The starting design was a 114-residue nanobody directed at a DUF6702 family protein from an unclassified Psychrosphaera, and it sat with its three CDR loops against a set of the target's β-strands. The target sequence may represent a single domain of that protein.

Target sequence: MTYRWFTLIPFLIVLLMSNSAAAHKLKSAFSIVLFNERTGFLEVMHRYSLHDAEEAAQELFKGKSDIIDDPKTQQKFADYIMSNFQIRDENKQPIPLNFVGSQNDAGYFWIYQDYKLTRQYKWIEIKQLALTELWREQMNAVNVENSGQTSTVTFSAGDNWQRVITQVNSKLN

Starting design: QVQLQESGGGLVQAGGSLRLSCAASGSTSGIKVMGWYRQAPGKQREFVAISFGGIIKYAGSVKGRFTISRDNAKNTVYLQMNSLEPEDTAVYYCNVLKGLVDYWGQGTQVTVSA

A model of the two together, with the target as the first chain:
């Protein structure tokens, strides 16, 4: 496959010409949204690199911010993430996620939310723009897991609500 | 307050298996996040596995070999460790999260001999 070499060469040139941009390309976050049929909860987990969370806290909260050891800073960051991660129903009404907890471990900052489902949804819409106001290169991936199916939506600066079909009426096979 | 009791550690030959258990007691209502961490001599504690309801995450070094599971009726979390390697030798800690507060077990030693 000769085309693989040509593709790699342009990509390497971009990385070499953009040392600051290459560092900003590591600005990413990952979330899972699970419709847990067994418990009846919508479950949400967010993962941020601890390095990015520390840098973001210093920019967002001005002054000395210690996300590693200061519970107040950890709470502020969790609140910021939760306010910048939104899910809404088919009628554009918010699905009010509850804070379950947050923790930092092994180089990551984790935030957990849930919501007791009261009905099925035909679709949901998600917006996850956290940190995109700080870093243009920030890329937020959200996996939506429902009835054994996984849909992925990604967000960059300037993106808006993205729809994910959640109605379980799939054609099996 | 939450108390954690770990069990199931020990000495095993490479390629072998162990099953760790961690029972939570005390003020256990509202505990939704449970996990396993490990610390090898001279190293920092590292993440092994997290369970939050149906969401499960593993460290890359153990993915495919270790399985976290829960028995919510017993407030117990398990770690099934298969295909053990000498690099898995560590003290394994149970962790539960309640809000912002981490609770830790005392740890159980796992030693994998060549």
């Amino acid at each position: 496959m000769t085309y693989r070499w040509f593709t790699l060469i342009p990509f390497l040139i971009v990385l070499l010409m953009s040392n600051s941009a290459a560092a900003h390309k590591l600005k990413s976050a990952f979330s899972i949204v699970l419709f847990n049929e067994r418990t009846g909860f919508l479950e949400v987990m967010h993962r941020y690199s601890l390095h990015d969370a520390e840098e973001a806290a210093q920019e967002l909260f001005k002054g000395k911010s210690d996300i590693i050891d200061d519970p107040k800073t950890q709470q502020k960051f969790a609140d910021y993430i939760m306010s910048n991660f939104q899910i809404r129903d088919e009628n554009k009404q918010p699905i009010p996620l509850n804070f379950v907890g947050s923790q930092n471990d092994a180089g990551y900052f984790w935030i957990y939310q849930d919501y007791k489902l009261t009905r099925q949804y035909k679709w949901i819409e998600i917006k996850q723009l956290a940190l995109t106001e700080l870093w243009r290169e920030q890329m937020n991936a959200v996996n939506v897991e429902n009835s054994g199916q996984t849909s992925t939506v990604t967000f960059s600066a300037g993106d808006n609500w993205q729809r994910v079909i959640t109605q379980v009426n799939s054609k099996l096979n | 307050q939450v108390q954690l009791q770990e069990s199931g550690g020990g000495l095993v030959q490479a390629g072998g298996s162990l099953r760790l258990s961690c029972a939570a007691s005390g003020s256990t209502s509202g505990i939704k996040v449970m996990g396993w961490y490990r610390q090898a001599p001279g190293k920092q504690r590292e993440f092994v596995a997290i369970s939050f309801g149906g969401i499960i995450k593993y460290a890359g070094s153990v993915k495919g070999r270790f399985t976290i599971s829960r028995d919510n009726a017993k407030n117990t979390v398990y770690l099934q460790m298969n295909s053990l390697e000498p690099e898995d030798t560590a003290v394994y800690y149970c962790n539960v999260l309640k809000g912002l507060v981490d609770y830790w077990g005392q740890g159980t030693q796992v030693t994998v001999s060549a």

Every structure and effect described here was predicted, and none rests on a binding measurement. Residues are numbered sequentially along each chain, without an antibody numbering scheme.

In CDR1, the binder's K32 lay against target V100 and formed a salt bridge with D114, while V33 touched target Y112. CDR2 supplied a largely hydrophobic surface: I50 rested on target W110 and Y112, F52 on E43, V100, Y112 and Q113, and I55 on I32, L34, E43, V44 and M45. In CDR3, L97 covered target G101, S102, Q103 and Y112, and both N95 and D102 hydrogen-bonded to target Q103. The backbones of binder G54 and G99 were hydrogen-bonded to target E43 and S102, respectively. All changes below were made in the binder, and each design was compared with the best one up to that point, called the reference.

The first design combined I50N, F52L and I55Y in CDR2 and was expected to be a much weaker binder. No reliable pose emerged, so the new contacts were unknown. Together the changes put a polar amide where isoleucine had met target W110 and Y112, removed an aromatic ring and added bulk beside target L34 and M45. Any of these could have disturbed the packing.

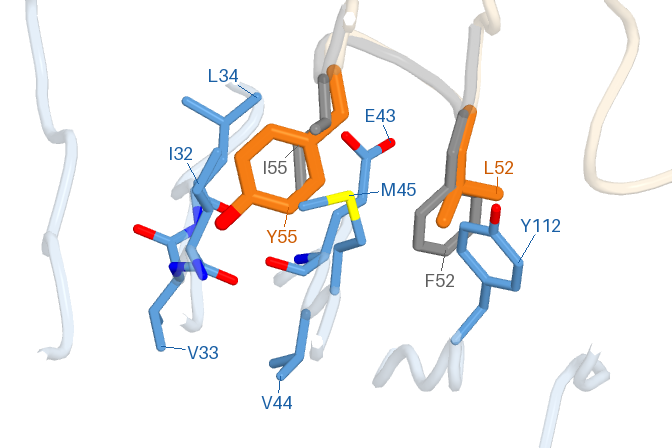
I55Y and F52L, laid onto the reference pose near target L34, E43, M45 and Y112, with old side chains in gray, new ones in orange and target residues in blue. Each close-up shows one of several predicted models, with close polar atoms joined by dashes; the discussion ignores those that don't recur across predictions.

F52L was then made alone, and it was expected to hurt badly. Leucine still touched target E43 and Y112 but no longer reached V100 or Q113. Hydrophobicity was apparently not enough here, since a smaller, branched side chain could not cover the same surface as the flat ring.

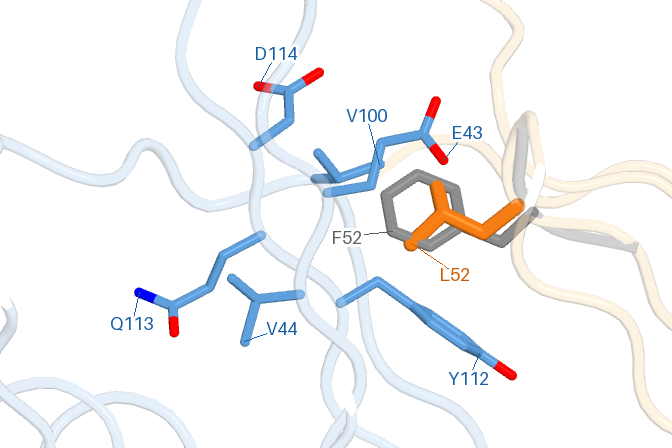
F52L beside target E43, V100, Y112 and Q113.

With K32Y, F52Y and D102E, the design was expected to bind far more weakly, and its position on the target was uncertain. Tyrosine at binder position 32 could not replace the salt bridge to target D114. The ring at 52 gained a hydroxyl, and the acid that had bonded to target Q103 grew longer. Their separate effects were unresolved.

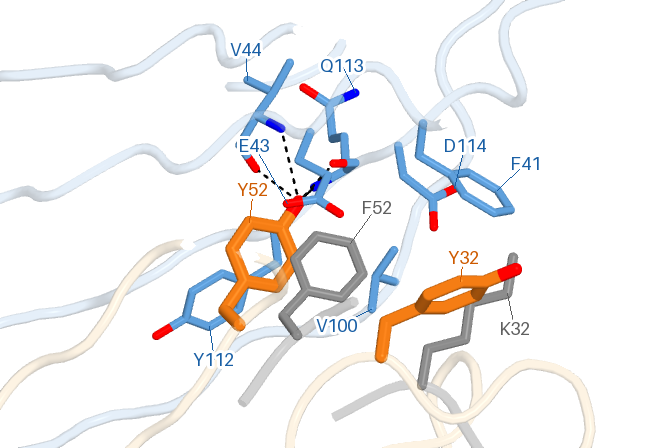
F52Y and K32Y, with target E43, V100, Y112 and D114.

The single change F52I was also expected to hurt severely. It yielded no dependable model of the complex. Isoleucine, like leucine, is nonpolar but lacks a ring, so the result supported the inference that the surface around target V100 and Y112 suited the size and shape of phenylalanine.

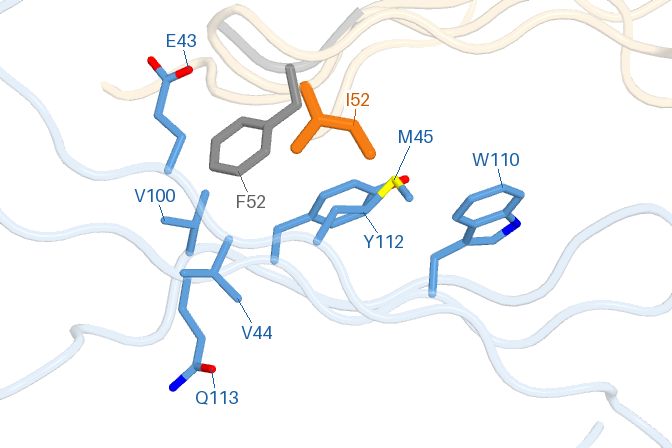
F52I, overlaid on the reference pose near target E43, V100, Y112 and Q113.

Pairing I50D in CDR2 with L97Y in CDR3 gave what was expected to be a much weaker binder. The nanobody adopted a different pose. Its D50 hydrogen-bonded to target N36 but lay near the like charge of E43, and its Y97 only grazed target E145 and G148. Both original residues had rested on target Y112, where a charge or a larger side chain may have been hard to accommodate.

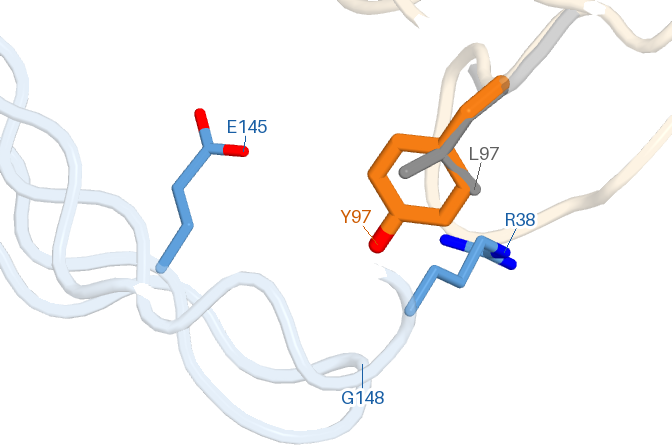
L97Y near target R38, E145 and G148, with the earlier binder laid onto the new pose.

F52K, tested by itself, was expected to hurt greatly. The binder could not be placed with confidence. A flexible chain ending in a positive charge was probably a poor substitute for a ring lying against target V100 and Y112, even with the acidic E43 nearby.

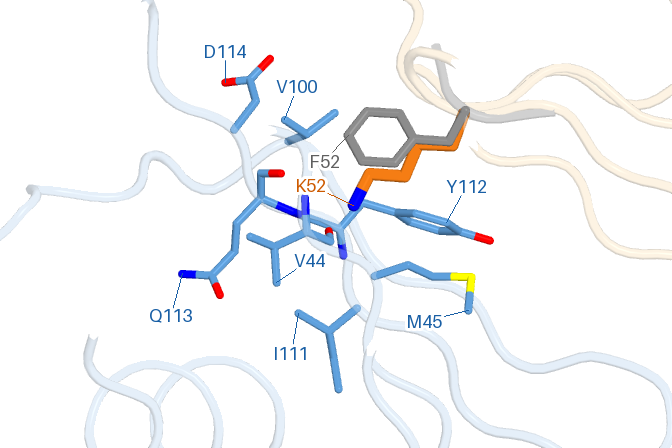
F52K, superimposed on the reference pose beside target V100, Y112, Q113 and D114.

The design carrying I50A, F52L and N95L was expected to be a far weaker binder. It had no trustworthy pose. Alanine offered less surface to target W110 and Y112, and leucine at binder position 95 could not make asparagine's hydrogen bond to target Q103. Because F52L had been so costly alone, little could be concluded about the other two changes.

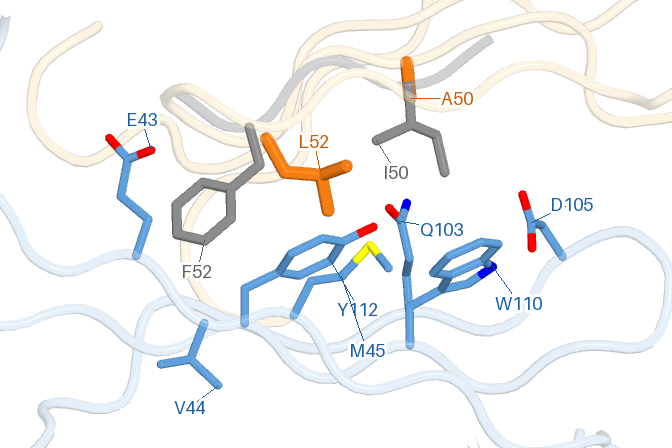
F52L and I50A, placed on the reference pose near target E43, W110 and Y112.

Together, I55L and N95I were expected to hurt considerably. The binder's L55 kept target L34, E43 and M45 but lost I32 and V44, while its I95 made no lasting contact in place of the bond to Q103. Binder L97 also came away from target G101 and S102. In the framework, Y37 exchanged its packing on target D105 for hydrogen bonds to Q103 and the N104 backbone, and F47 met D105. These gains apparently did not offset the losses, although the cost could not be divided between the two changes.

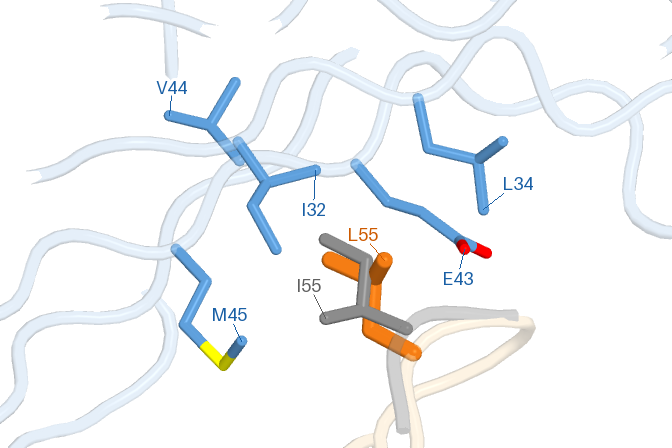
I55L among target I32, L34, E43, V44 and M45.

V33I with F52Y was expected to weaken binding sharply. No convincing pose was found. Both changes were small additions, a methyl group and a hydroxyl, at positions that touched target Y112. That region may have had little spare room, but tyrosine at 52 was never tested alone.

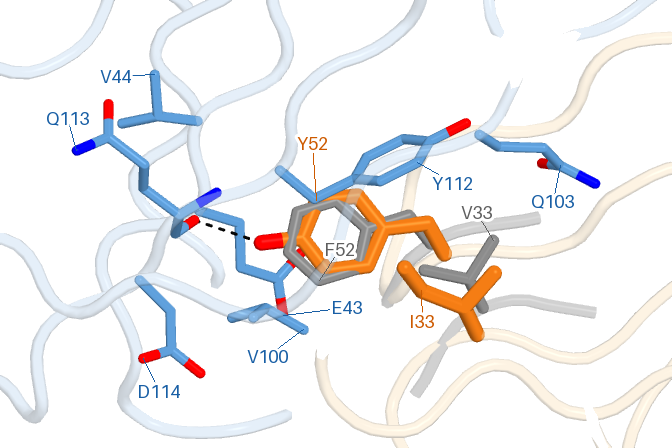
F52Y and V33I, with target E43, V100, Y112 and Q113.

A much weaker binder was also expected from K32F, V33T and F52L. The model did not settle on a pose. Besides repeating the unfavorable leucine at 52, this design removed the charge that paired with target D114 and placed a polar group at a position facing target Y112.

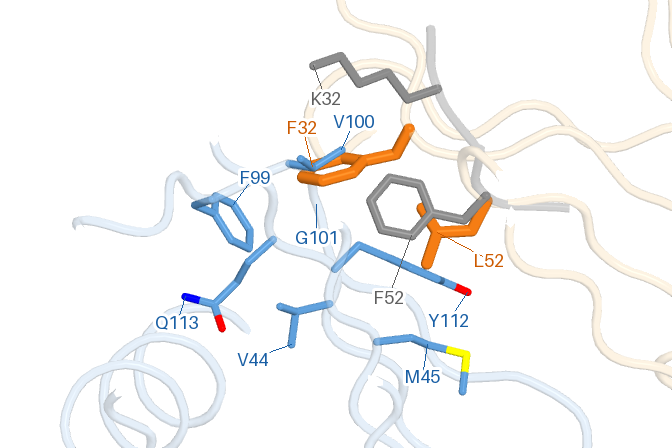
K32F and F52L, laid onto the reference pose near target V100, G101 and Y112.

The CDR3 change L100I was expected to help. Leucine had touched Q75 in a target helix, whereas isoleucine lay against target F99 in a strand. Elsewhere, the binder's framework F47 gained contact with target W110. Moving the branch point of the side chain thus exchanged a polar partner for an aromatic one, which plausibly improved the hydrophobic fit. This design became the reference, and I100 was carried forward.

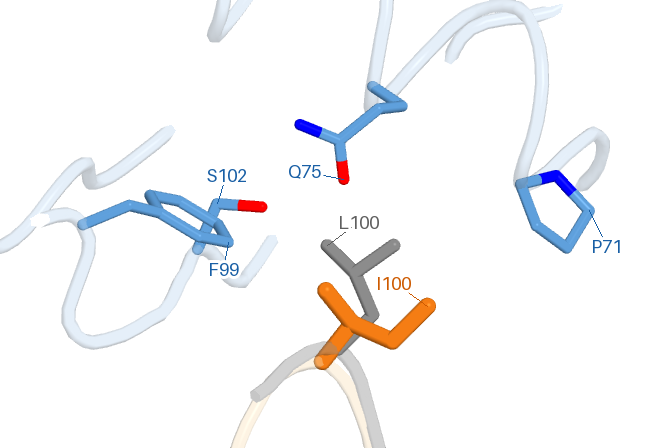
L100I, with target P71, Q75, F99 and S102.

On that background, I50V and F52K were expected to hurt heavily. The placement of the binder was again unreliable. Valine shortened the side chain facing target W110 and Y112, but the lysine had already been very unfavorable alone and could have accounted for the whole result.

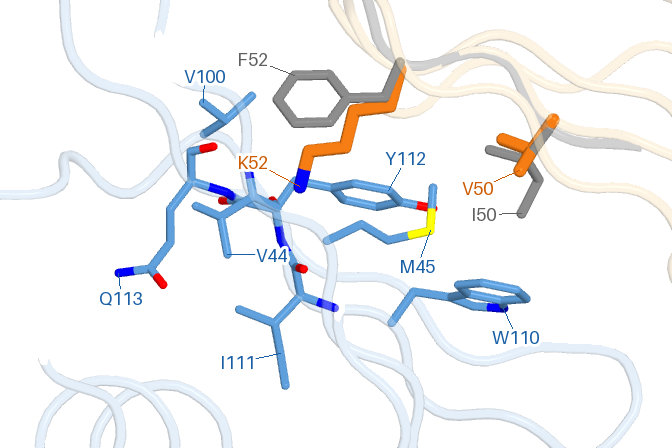
F52K and I50V, overlaid on the reference pose near target V100, W110 and Y112.

Combining K32W, I55H and G99S produced a design expected to bind much more weakly. It gave no credible pose from which to read contacts. Tryptophan could not form the salt bridge to target D114, and histidine brought a polar ring to the largely nonpolar patch around target L34 and M45. Serine added a side chain where glycine had lightly brushed target V100, G101 and S102. The contribution of each remained unknown.

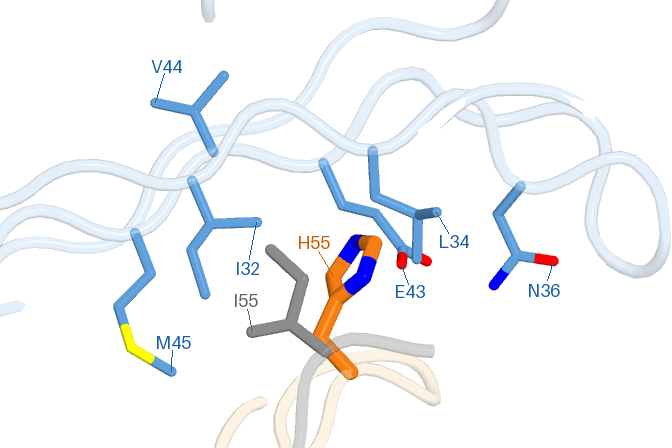
I55H, superimposed on the reference pose beside target I32, L34, E43 and M45.

G54M, a single change in CDR2, was expected to hurt substantially. Methionine kept the backbone hydrogen bond to target E43 and added packing on L34 and N36, while binder F47 lost its contact with target W110. These contacts did not readily explain so large an effect. Glycine may have allowed a loop conformation that a residue with a side chain would strain.

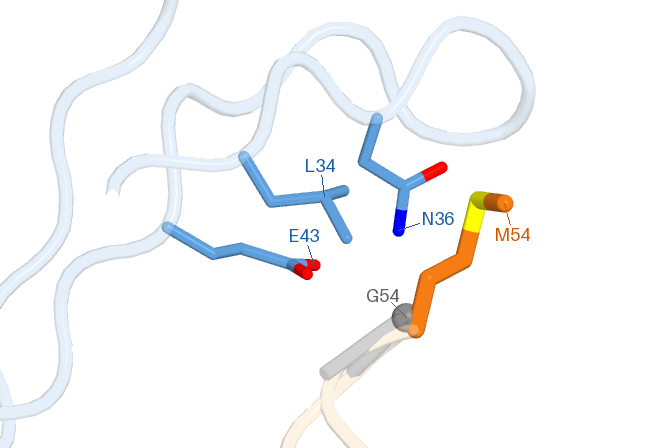
G54M beside target L34, N36 and E43.

The design with K57F in CDR2 and D102Q in CDR3 was expected to be a stronger binder. The lysine had touched target M45 and, in the starting design, had lain near the like charge of R47. Phenylalanine spread across target F30, M45, R47 and W110, a surface well suited to an uncharged aromatic ring. The binder's Q102 kept the hydrogen bond to target Q103, packed against it and also bonded to the N104 backbone, perhaps helped by its longer reach. Binder Y37 gained a hydrogen bond to target Q103 as well. Neither change could be credited separately, and both passed into the new reference.

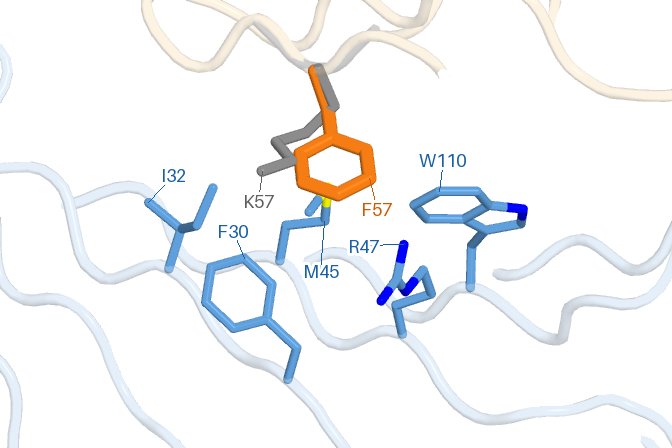
K57F among target F30, M45, R47 and W110.

K32R, K98R and V101E, made together, were expected to help. Arginine at binder position 32 preserved both the packing on target V100 and the salt bridge to D114. The two CDR3 positions, 98 and 101, had no persistent target contact before or after. Binder Y37 lost its bond to target Q103, and F52 no longer touched target E43, so the contacts did not account for the gain. All three changes were kept, and this design became the reference.

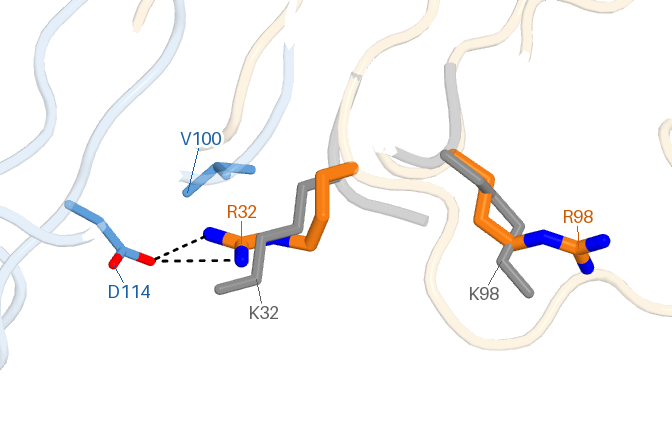
K32R and K98R, with target V100 and D114.

F52N with F57L was expected to give a far weaker binder. No pose could be assigned reliably. Both CDR2 rings were removed at once, one from target V100, Y112 and Q113 and the other from F30, M45, R47 and W110. The result agreed with the earlier sensitivity of position 52 but did not isolate the role of 57.

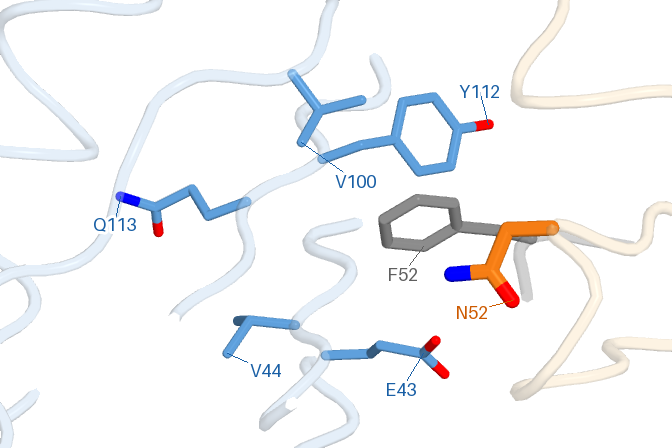
F52N, placed on the reference pose near target V100, Y112 and Q113.

The combination of I50Y, I55F and L97I was expected to hurt markedly. The pose shifted, and the binder's Y50 met target Q103 instead of W110. Its F55 retained the partners of isoleucine, but its I97 lost target S102 and Y112. Binder R32 gained packing on target F41 and a salt bridge to E43. In the framework, F47 moved from target W110 to D105, Y37 left target A106, and R45 lost a salt bridge to target D105. The bulkier CDR2 side chains may have displaced the binder, although no single change could be blamed.

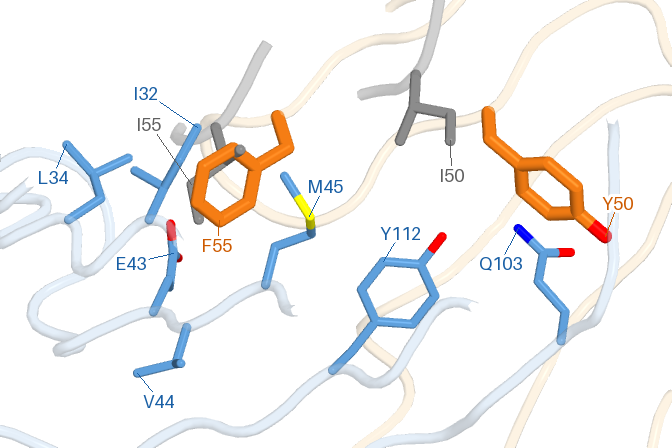
I55F and I50Y, with target L34, E43, M45, Q103 and Y112.

The best design overall therefore carried K32R, K57F, K98R, L100I, V101E and D102Q. It was expected to be a much stronger binder than the starting design, and its interface was modelled with confidence.

Final design: QVQLQESGGGLVQAGGSLRLSCAASGSTSGIRVMGWYRQAPGKQREFVAISFGGIIFYAGSVKGRFTISRDNAKNTVYLQMNSLEPEDTAVYYCNVLRGIEQYWGQGTQVTVSA

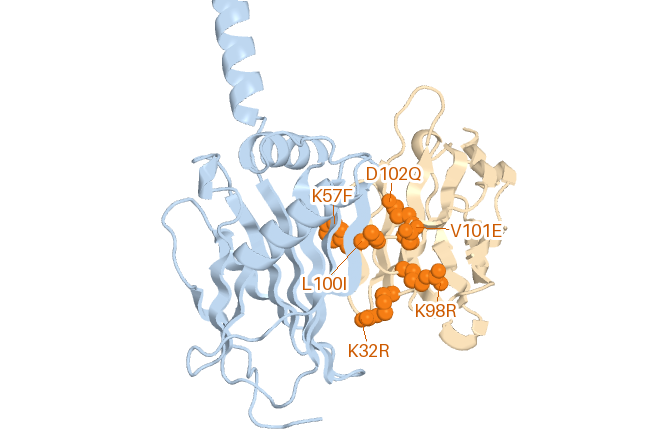
The final complex, with the target in pale blue, the binder in pale orange and the side chains that differ from the start as orange spheres.

For this target, the predictions favored close nonpolar packing across the strands. The clearest preference was for phenylalanine at binder position 52, against target V100, Y112 and Q113. Around it, the favored designs kept V33 and L97 on target Y112, I50 on W110, and I55 on the patch containing L34 and M45, with glycine at binder positions 54 and 99 making backbone hydrogen bonds. Isoleucine was preferred to leucine at binder position 100, where it met target F99. The best design also had a ring at 57 facing target F30, M45, R47 and W110, a positive charge at 32 for target D114, and amides at 95 and 102 for target Q103, although these were only ever varied in combination. Its framework contributed through F47 on target W110 and a salt bridge from R45 to target D105.

The predictions argued most directly against an aliphatic or charged replacement at binder position 52 and against methionine at 54. With less certainty, they disfavored changing the size, shape or polarity of the isoleucines at 50 and 55, or giving up the charge at 32 or the amide at 95.